Shaping a minibinder for a BLUF domain

The binder covers a patch of a betaproteobacterial BLUF domain-containing protein where strands bearing phenylalanine and alanine lie among helices and loops with polar and acidic residues. All structures and binding effects here are computed predictions, not laboratory measurements.

Target sequence: MLTRLIYASETTQALTPAAVQHIVDRARANNTRLHLSGLLLFDSHSFLQVLEGHRAPLSELFGRIAADPRHRRIELLEVTPVDERRFAHWSMGFAAADAAHGELFLRFGGTPQFNPYAMSAAGALGLLERLGAAQSALPAARGRAARA

Starting 69-residue binder: MEIINGFEVEKIYESEKSAVYLVEFKGERYRVSVQKGLQFLIPNNNLLLVAPSKITLEEFLKEAREKLQ

Predicted complex (target, then binder):
Amino acid sequence: MLTRLIYASETTQALTPAAVQHIVDRARANNTRLHLSGLLLFDSHSFLQVLEGHRAPLSELFGRIAADPRHRRIELLEVTPVDERRFAHWSMGFAAADAAHGELFLRFGGTPQFNPYAMSAAGALGLLERLGAAQSALPAARGRAARA
Amino acid sequence: MEIINGFEVEKIYESEKSAVYLVEFKGERYRVSVQKGLQFLIPNNNLLLVAPSKITLEEFLKEAREKLQ
Repeated sequence: MLTRLIYASETTQALTPAAVQHIVDRARANNTRLHLSGLLLFDSHSFLQVLEGHRAPLSELFGRIAADPRHRRIELLEVTPVDERRFAHWSMGFAAADAAHGELFLRFGGTPQFNPYAMSAAGALGLLERLGAAQSALPAARGRAARA
Repeated sequence: MEIINGFEVEKIYESEKSAVYLVEFKGERYRVSVQKGLQFLIPNNNLLLVAPSKITLEEFLKEAREKLQ
């Protein structure tokens, strides 16, 4: 059964650059092996992640995520069967939940700060989709007035 | 427009605690997000480089250029 899982968490301590890279690389390798897809949002402290795939390997992977001592306060926002993937483009996409996205945070979470713990499942799904798209096709610096 | 280590750099957001840049190198665009002790280089939803935010943008883009060669 195809399943979507959304969870929030926060770092136990400030992560080193190497730790962040390792988290992303390992998530990508696991997703590739397990035929999972998803997107990870991170603001250097809090995570919001969506994962999609078969229920059994997804459940097993979440058990390992929950046991990782590099984050805490793990809250499930959604675990639901779905008819199709919404994040199939990425084995594990990454996007920064940075302050330039304040309008999206306000739209889906009610404040201009990234706080996944205050979001509904539907709001989190909307944020993941819009923020992922925003960092997938980066806007041109000047549109078409780029000549000198 | 500013050029740093061969990147065309545009600052699109700045506060006392964070910054975001769009940078262009060899026709490709990347997002640089600086916040809460880290900075990230993000091409198309991929994490290419992470460094401490105390590293200057110039030093960060020097490392980025080496990875992109």

Each trial makes one or more swaps in the parent sequence, the best binder so far.

Problem: Binder strand residue Phe40 rests against target Phe42 and Phe94. Is the binder improved by isoleucine in place of Phe40?

Solution: It appears not; predicted binding worsens greatly. Ile40 finds no lasting contact, probably because its shorter, branched side chain cannot reach the target's rings.

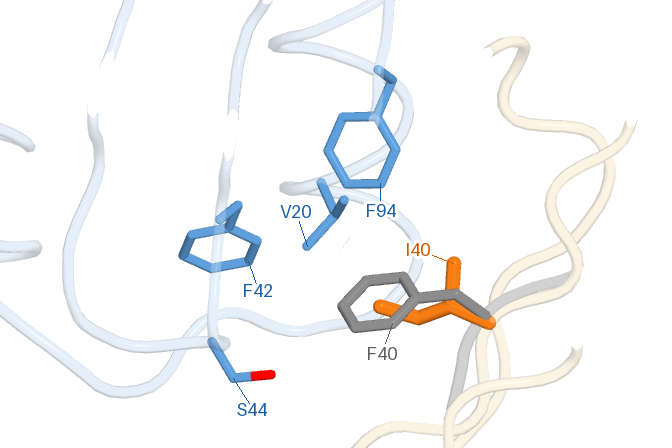
Isoleucine (orange) in place of Phe40 (gray), with target Phe42 and Phe94 (blue). Here and below, any dashes link polar atoms that lie close in one sampled model; only those that persist from model to model count as bonds in the text.

Problem: Binder loop residue Asn45 pairs backbones with target Phe94, touches Trp90 and Gln135, and hydrogen-bonds to Gly132 and Ser136. What verdict would you give glycine in place of Asn45?

Solution: Favourable; predicted binding goes up, and Gly45 joins the parent sequence. The backbone pairing survives, and binder Asn44 gains a backbone hydrogen bond with target Trp90. Glycine's flexibility may let the loop settle better.

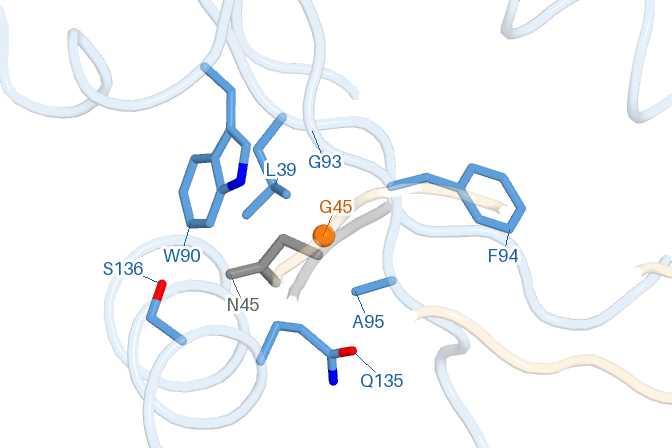
Glycine in place of Asn45, with target Trp90, Phe94 and Gln135.

Problem: On a binder strand, Asn46 grazes target Arg28, while Leu47 nestles against target Val20, Gln21, Val24 and Phe94. Do arginine in place of Asn46 and glutamine in place of Leu47 tighten or loosen the modelled complex?

Solution: They loosen it greatly, and no reliable binding arrangement is predicted. Polar glutamine may suit the greasy patch poorly, or arginine may repel target Arg28.

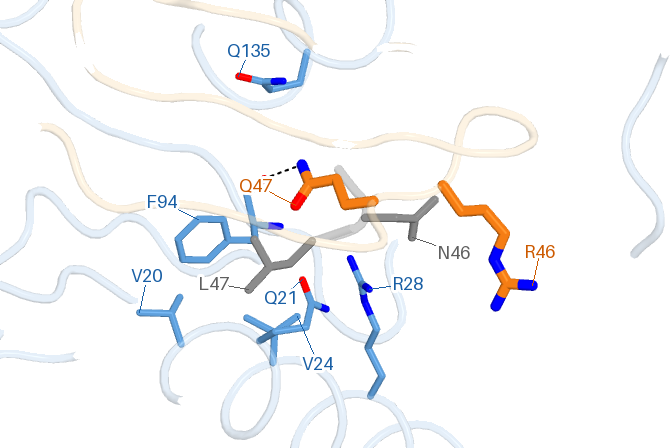
Arginine and glutamine in place of Asn46 and Leu47, with target Val24, Arg28 and Phe94.

Problem: Binder strand residue Arg31 forms a salt bridge with target Asp98 and hydrogen-bonds to His101; binder Phe40 meets target Phe42 and Phe94. Is the binder improved by glutamine in place of Arg31 and tryptophan in place of Phe40?

Solution: It appears not; predicted binding falls steeply. Gln31 only brushes target Leu138, while Trp40 contacts target Phe42, Asp43, Ser44 and Ala96 but leaves Phe94. The larger ring may fit badly, though neither swap is tested alone.

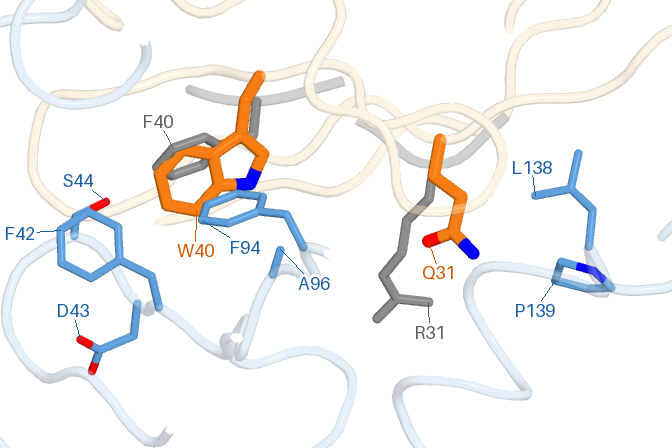
Glutamine and tryptophan in place of Arg31 and Phe40, with target Phe42, Phe94 and Leu138.

Problem: Binder loop residue Lys36 skims target Ser44, and binder strand residue Ala51 skims target Pro17. What verdict would you give glutamine in place of Lys36 and tryptophan in place of Ala51?

Solution: Neutral; predicted binding is about flat, so neither is kept. Gln36 touches target Ser44 and hydrogen-bonds to Asp43's backbone. Trp51 hardly reaches Pro17, suggesting its bulk goes unused.

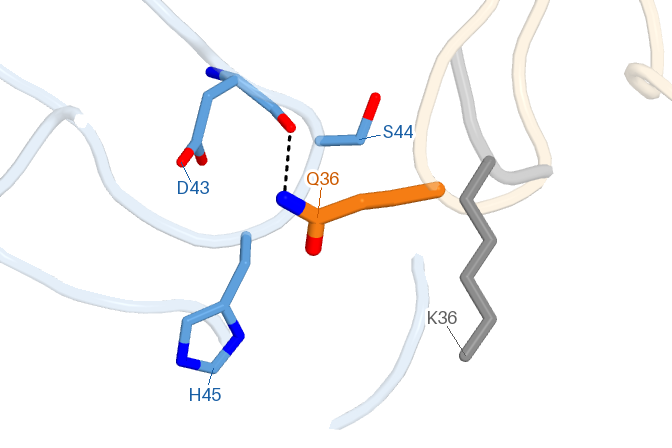
Glutamine in place of Lys36, with target Asp43, Ser44 and His45.

Problem: Binder loop residue Asn44 makes backbone hydrogen bonds with target Trp90 and Gln135. Does methionine in place of Asn44 tighten or loosen the modelled complex?

Solution: It loosens the modelled complex severely, leaving the binder's placement uncertain. The loop may need a compact polar residue here to hold its shape.

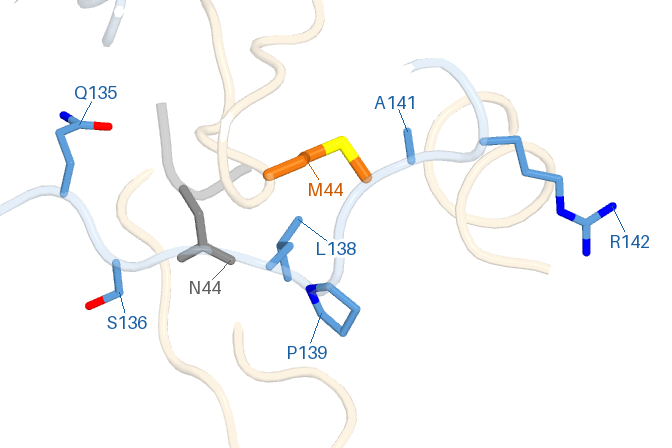
Methionine in place of Asn44, with target Gln135, Ser136 and Leu138.

Problem: Binder strand residue Gln35 touches target Asp43 and hydrogen-bonds to Ser44; Pro43, on the next binder strand, has no stable contact. Is the binder improved by threonine in place of Gln35 and glutamine in place of Pro43?

Solution: It appears so; predicted binding improves, and both enter the parent sequence. Thr35 still engages Asp43 and Ser44, binder Gln43 has no regular partner, and binder Gly45 gains a backbone hydrogen bond with target Gln135. Threonine suits strands and removing proline frees the backbone, so either could help.

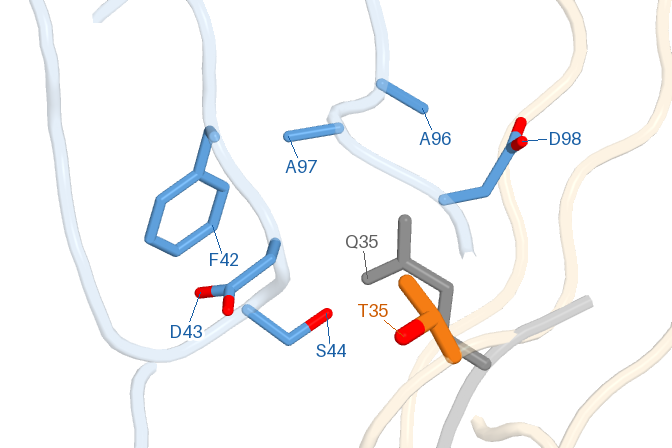
Threonine in place of Gln35, with target Asp43, Ser44 and Asp98.

Problem: Binder strand residue Ile42 lies along target Phe94, Ala95 and Ala96. What verdict would you give tyrosine in place of Ile42?

Solution: Neutral; predicted binding holds level, and isoleucine stays. Tyr42 keeps those contacts, reaches target Gln135 and hydrogen-bonds to Ala96's backbone. Losses at binder Thr35 and Lys36 may offset these gains.

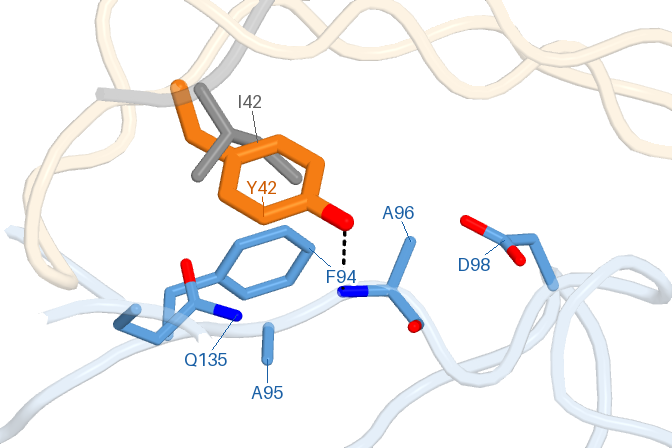
Tyrosine in place of Ile42, with target Phe94, Ala96 and Gln135.

Problem: Binder Lys36 now forms a salt bridge with target Asp43, and binder Asn44 has a backbone hydrogen bond with target Trp90. Do serine in place of Lys36 and aspartate in place of Asn44 tighten or loosen the modelled complex?

Solution: Neither; predicted binding hardly moves, and the parent sequence stands. Ser36 loses the bridge, while Asp44 keeps the Trp90 bond and hydrogen-bonds to target His89. Aspartate's resemblance to asparagine probably preserves the loop.

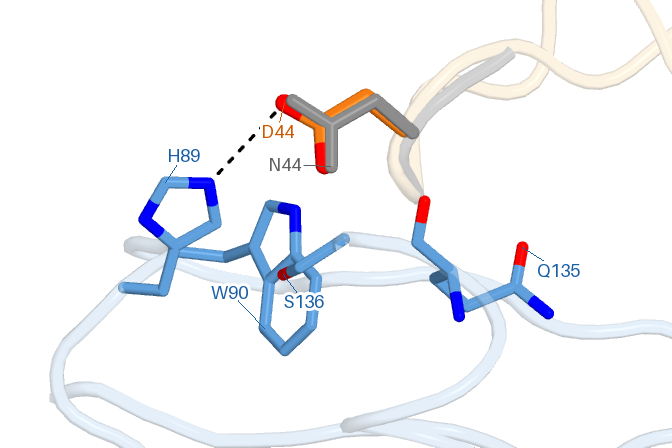
Aspartate in place of Asn44, with target His89 and Trp90.

Problem: Binder strand residue Glu28 makes no consistent contact with the target. Is the binder improved by lysine in place of Glu28?

Solution: It appears not; predicted binding is much the same, and the swap is dropped. Lys28 also lacks a partner, which probably explains why reversing the charge matters little.

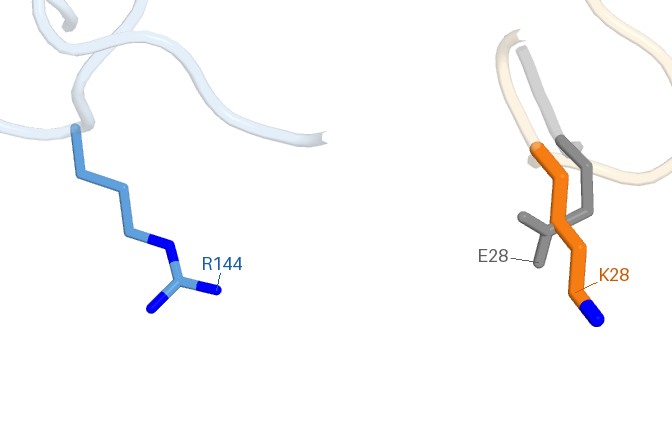
Lysine in place of Glu28, with target Arg144.

Problem: Binder Leu47 sits against target Gln21, Val24 and Phe94. What verdict would you give serine in place of Leu47?

Solution: Unfavourable; predicted binding goes far down. Ser47 adds a hydrogen bond to Gln21 and still touches Phe94, but loses Val24. The polar bond apparently cannot replace leucine's buried nonpolar surface.

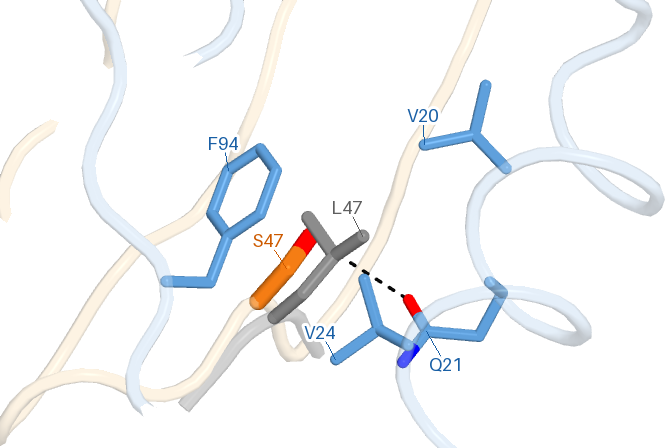
Serine in place of Leu47, with target Gln21, Val24 and Phe94.

Problem: Binder strand residue Leu38 contacts target Pro17 and Ser44, while binder Asn44 bonds with target Trp90. Do threonine in place of Leu38 and leucine in place of Asn44 tighten or loosen the modelled complex?

Solution: They loosen it drastically, with no trustworthy placement predicted. Leucine at 44 may repeat methionine's nonpolar mismatch, but the shorter threonine could contribute too.

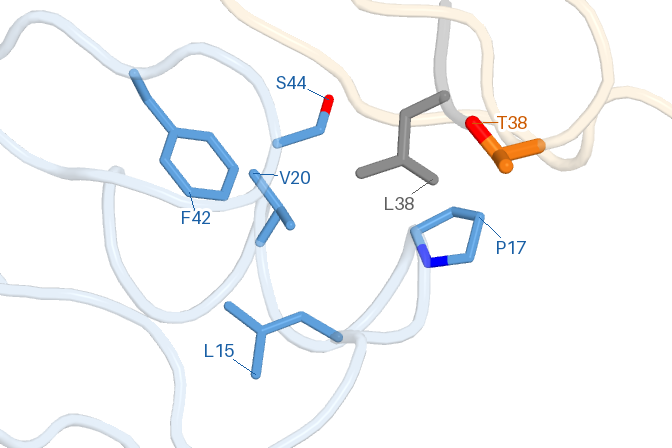
Threonine in place of Leu38, overlaid on the parent's pose, with target Pro17 and Ser44.

Problem: Binder strand residue Val20 touches target Asp98 and Ala100; binder Leu38 touches target Pro17 and Ser44. Is the binder improved by isoleucine in place of Val20 and methionine in place of Leu38?

Solution: It appears not; predicted binding is far weaker. Both keep their partners, and Met38 adds target Val20 and Phe42, although binder Arg31 loses its hydrogen bond to target His101. The contacts do not readily explain so large a drop.

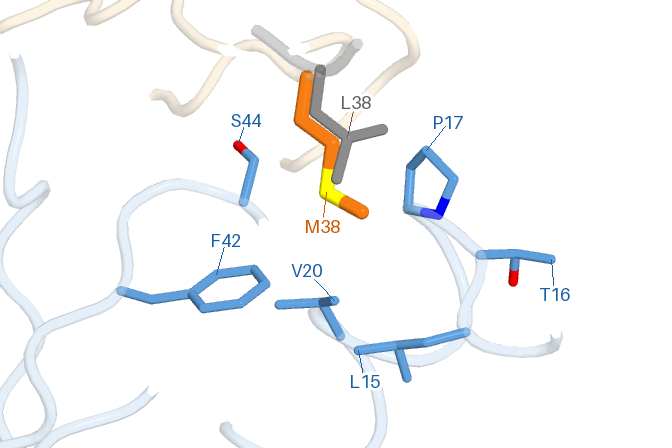
Methionine in place of Leu38, with target Pro17, Val20, Phe42 and Ser44.

Problem: On the binder's strands, Ser18 grazes target Ala99 and Arg29 grazes target Pro139. What verdict would you give threonine in place of Ser18 and glutamine in place of Arg29?

Solution: Unfavourable; predicted binding goes down. Thr18 still skims Ala99, and Gln29 brushes target Leu138. Such faint contacts leave the loss unexplained.

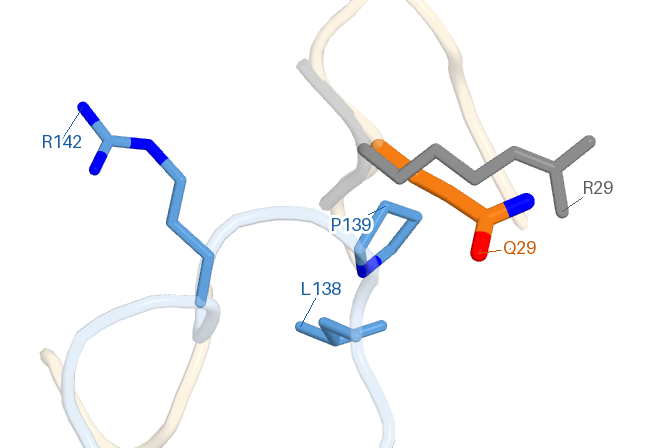
Glutamine in place of Arg29, with target Leu138 and Pro139.

Problem: Binder strand residue Val50 fits against Pro17 and Val20 on a target helix. Does tryptophan in place of Val50 tighten or loosen the modelled complex?

Solution: It loosens the modelled complex greatly. Trp50 meets target Pro17 and Ala18, while binder Leu47 loses target Val24 and binder Pro52 loses target Pro17. The bulky ring probably pries the strand from the helix.

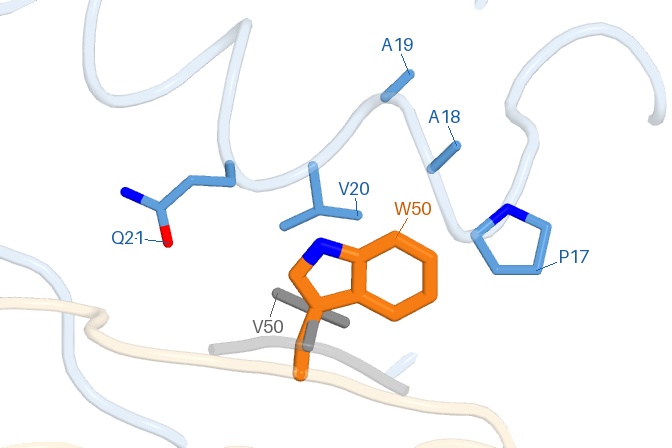
Tryptophan in place of Val50, with target Pro17, Ala18 and Val20.

Problem: Binder Arg31 bonds with target Asp98 and His101, and binder strand residue Pro52 leans on target Pro17. Is the binder improved by glutamate in place of Arg31 and valine in place of Pro52?

Solution: It appears not; predicted binding scarcely changes, and neither is kept. Glu31 sits near the like-charged Asp98 but hydrogen-bonds to target Gln135, while Val52 retains Pro17. The salt bridge seems dispensable, unless these changes compensate for it.

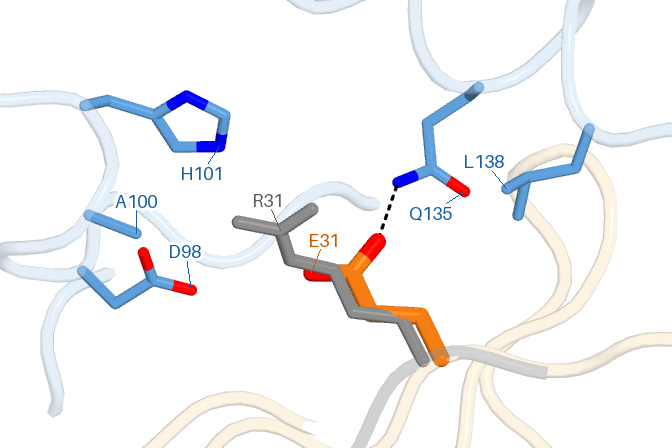
Glutamate in place of Arg31, with target Asp98, His101 and Gln135.

Problem: Binder loop residue Gly27 has no regular partner on the target. What verdict would you give tyrosine in place of Gly27?

Solution: Neutral; predicted binding is about flat, and glycine remains. Tyr27 just reaches target Arg144, probably too lightly to matter.

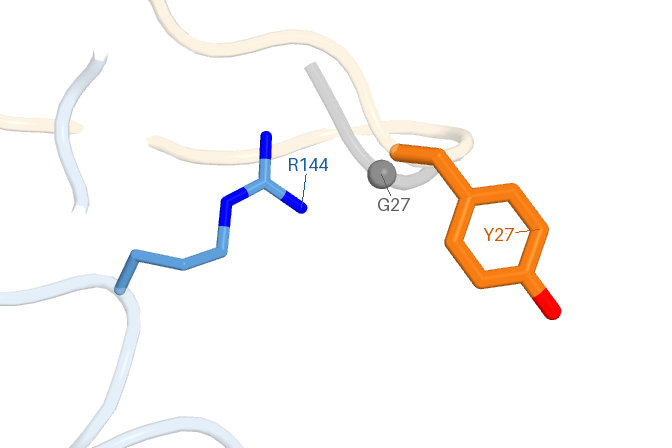
Tyrosine in place of Gly27, with target Arg144.

Problem: Binder Arg29 brushes target Pro139, and binder Phe40 rests on target Phe42 and Phe94. Do leucine in place of Arg29 and tyrosine in place of Phe40 tighten or loosen the modelled complex?

Solution: Neither; predicted binding is essentially unchanged, and both are dropped. Leu29 grazes target Gly143. Tyr40 loses Phe42 but keeps Phe94 and hydrogen-bonds to target Ser44, suggesting that a similarly sized ring can serve.

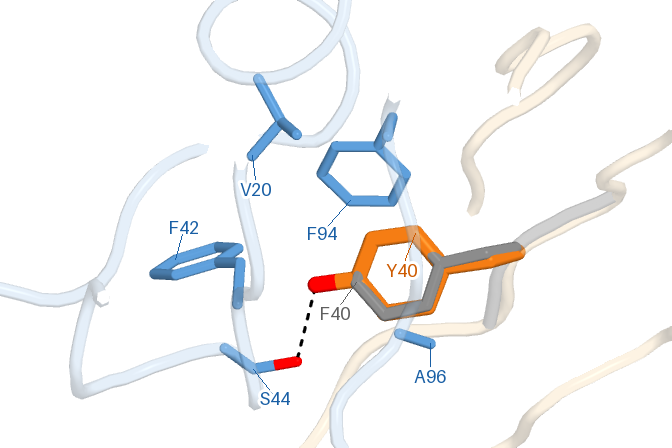
Tyrosine in place of Phe40, with target Phe42, Ser44 and Phe94.

The best design, predicted to bind far better than the start, carries threonine in place of Gln35, glutamine in place of Pro43 and glycine in place of Asn45.

Final sequence: MEIINGFEVEKIYESEKSAVYLVEFKGERYRVSVTKGLQFLIQNGNLLLVAPSKITLEEFLKEAREKLQ

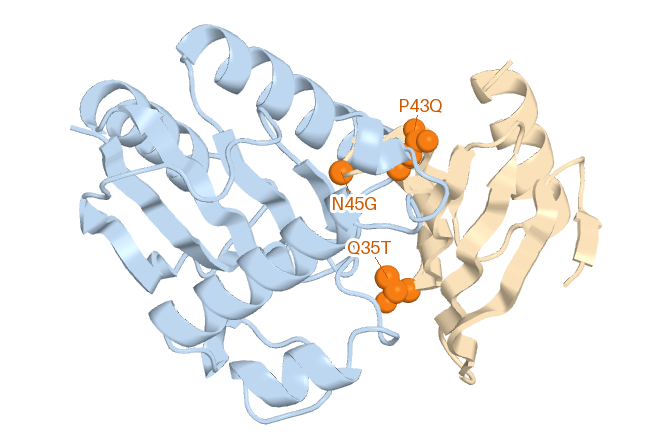
The final complex, with the target pale blue, the binder pale orange and side chains that differ from the start as orange spheres.

For this target, the predictions favour closely fitted nonpolar side chains over the strand surface and neighbouring helix. They prefer a phenylalanine-sized ring at binder position 40 against target Phe94, leucine at 47 against target Val24 and Phe94, and compact valine at 50 against target Pro17 and Val20. Binder position 42 accepts isoleucine or tyrosine. Leucine is the safest choice at 38, though its replacements appear only in paired swaps.

In the binder loop beside target Trp90 and Phe94, the predictions favour backbone hydrogen bonds, with glycine at 45 and a small polar residue, asparagine or aspartate, at 44. Binder Thr35 and Gln43 are supported as a pair. The salt bridges from binder positions 31 and 36 look replaceable, and the swaps at peripheral positions 27 and 28 offer little.

The predictions argue against shrinking binder position 40, making 47 polar, putting a greasy side chain at 44 or crowding 50. They favour preserving the fit at these positions over simply adding contacts.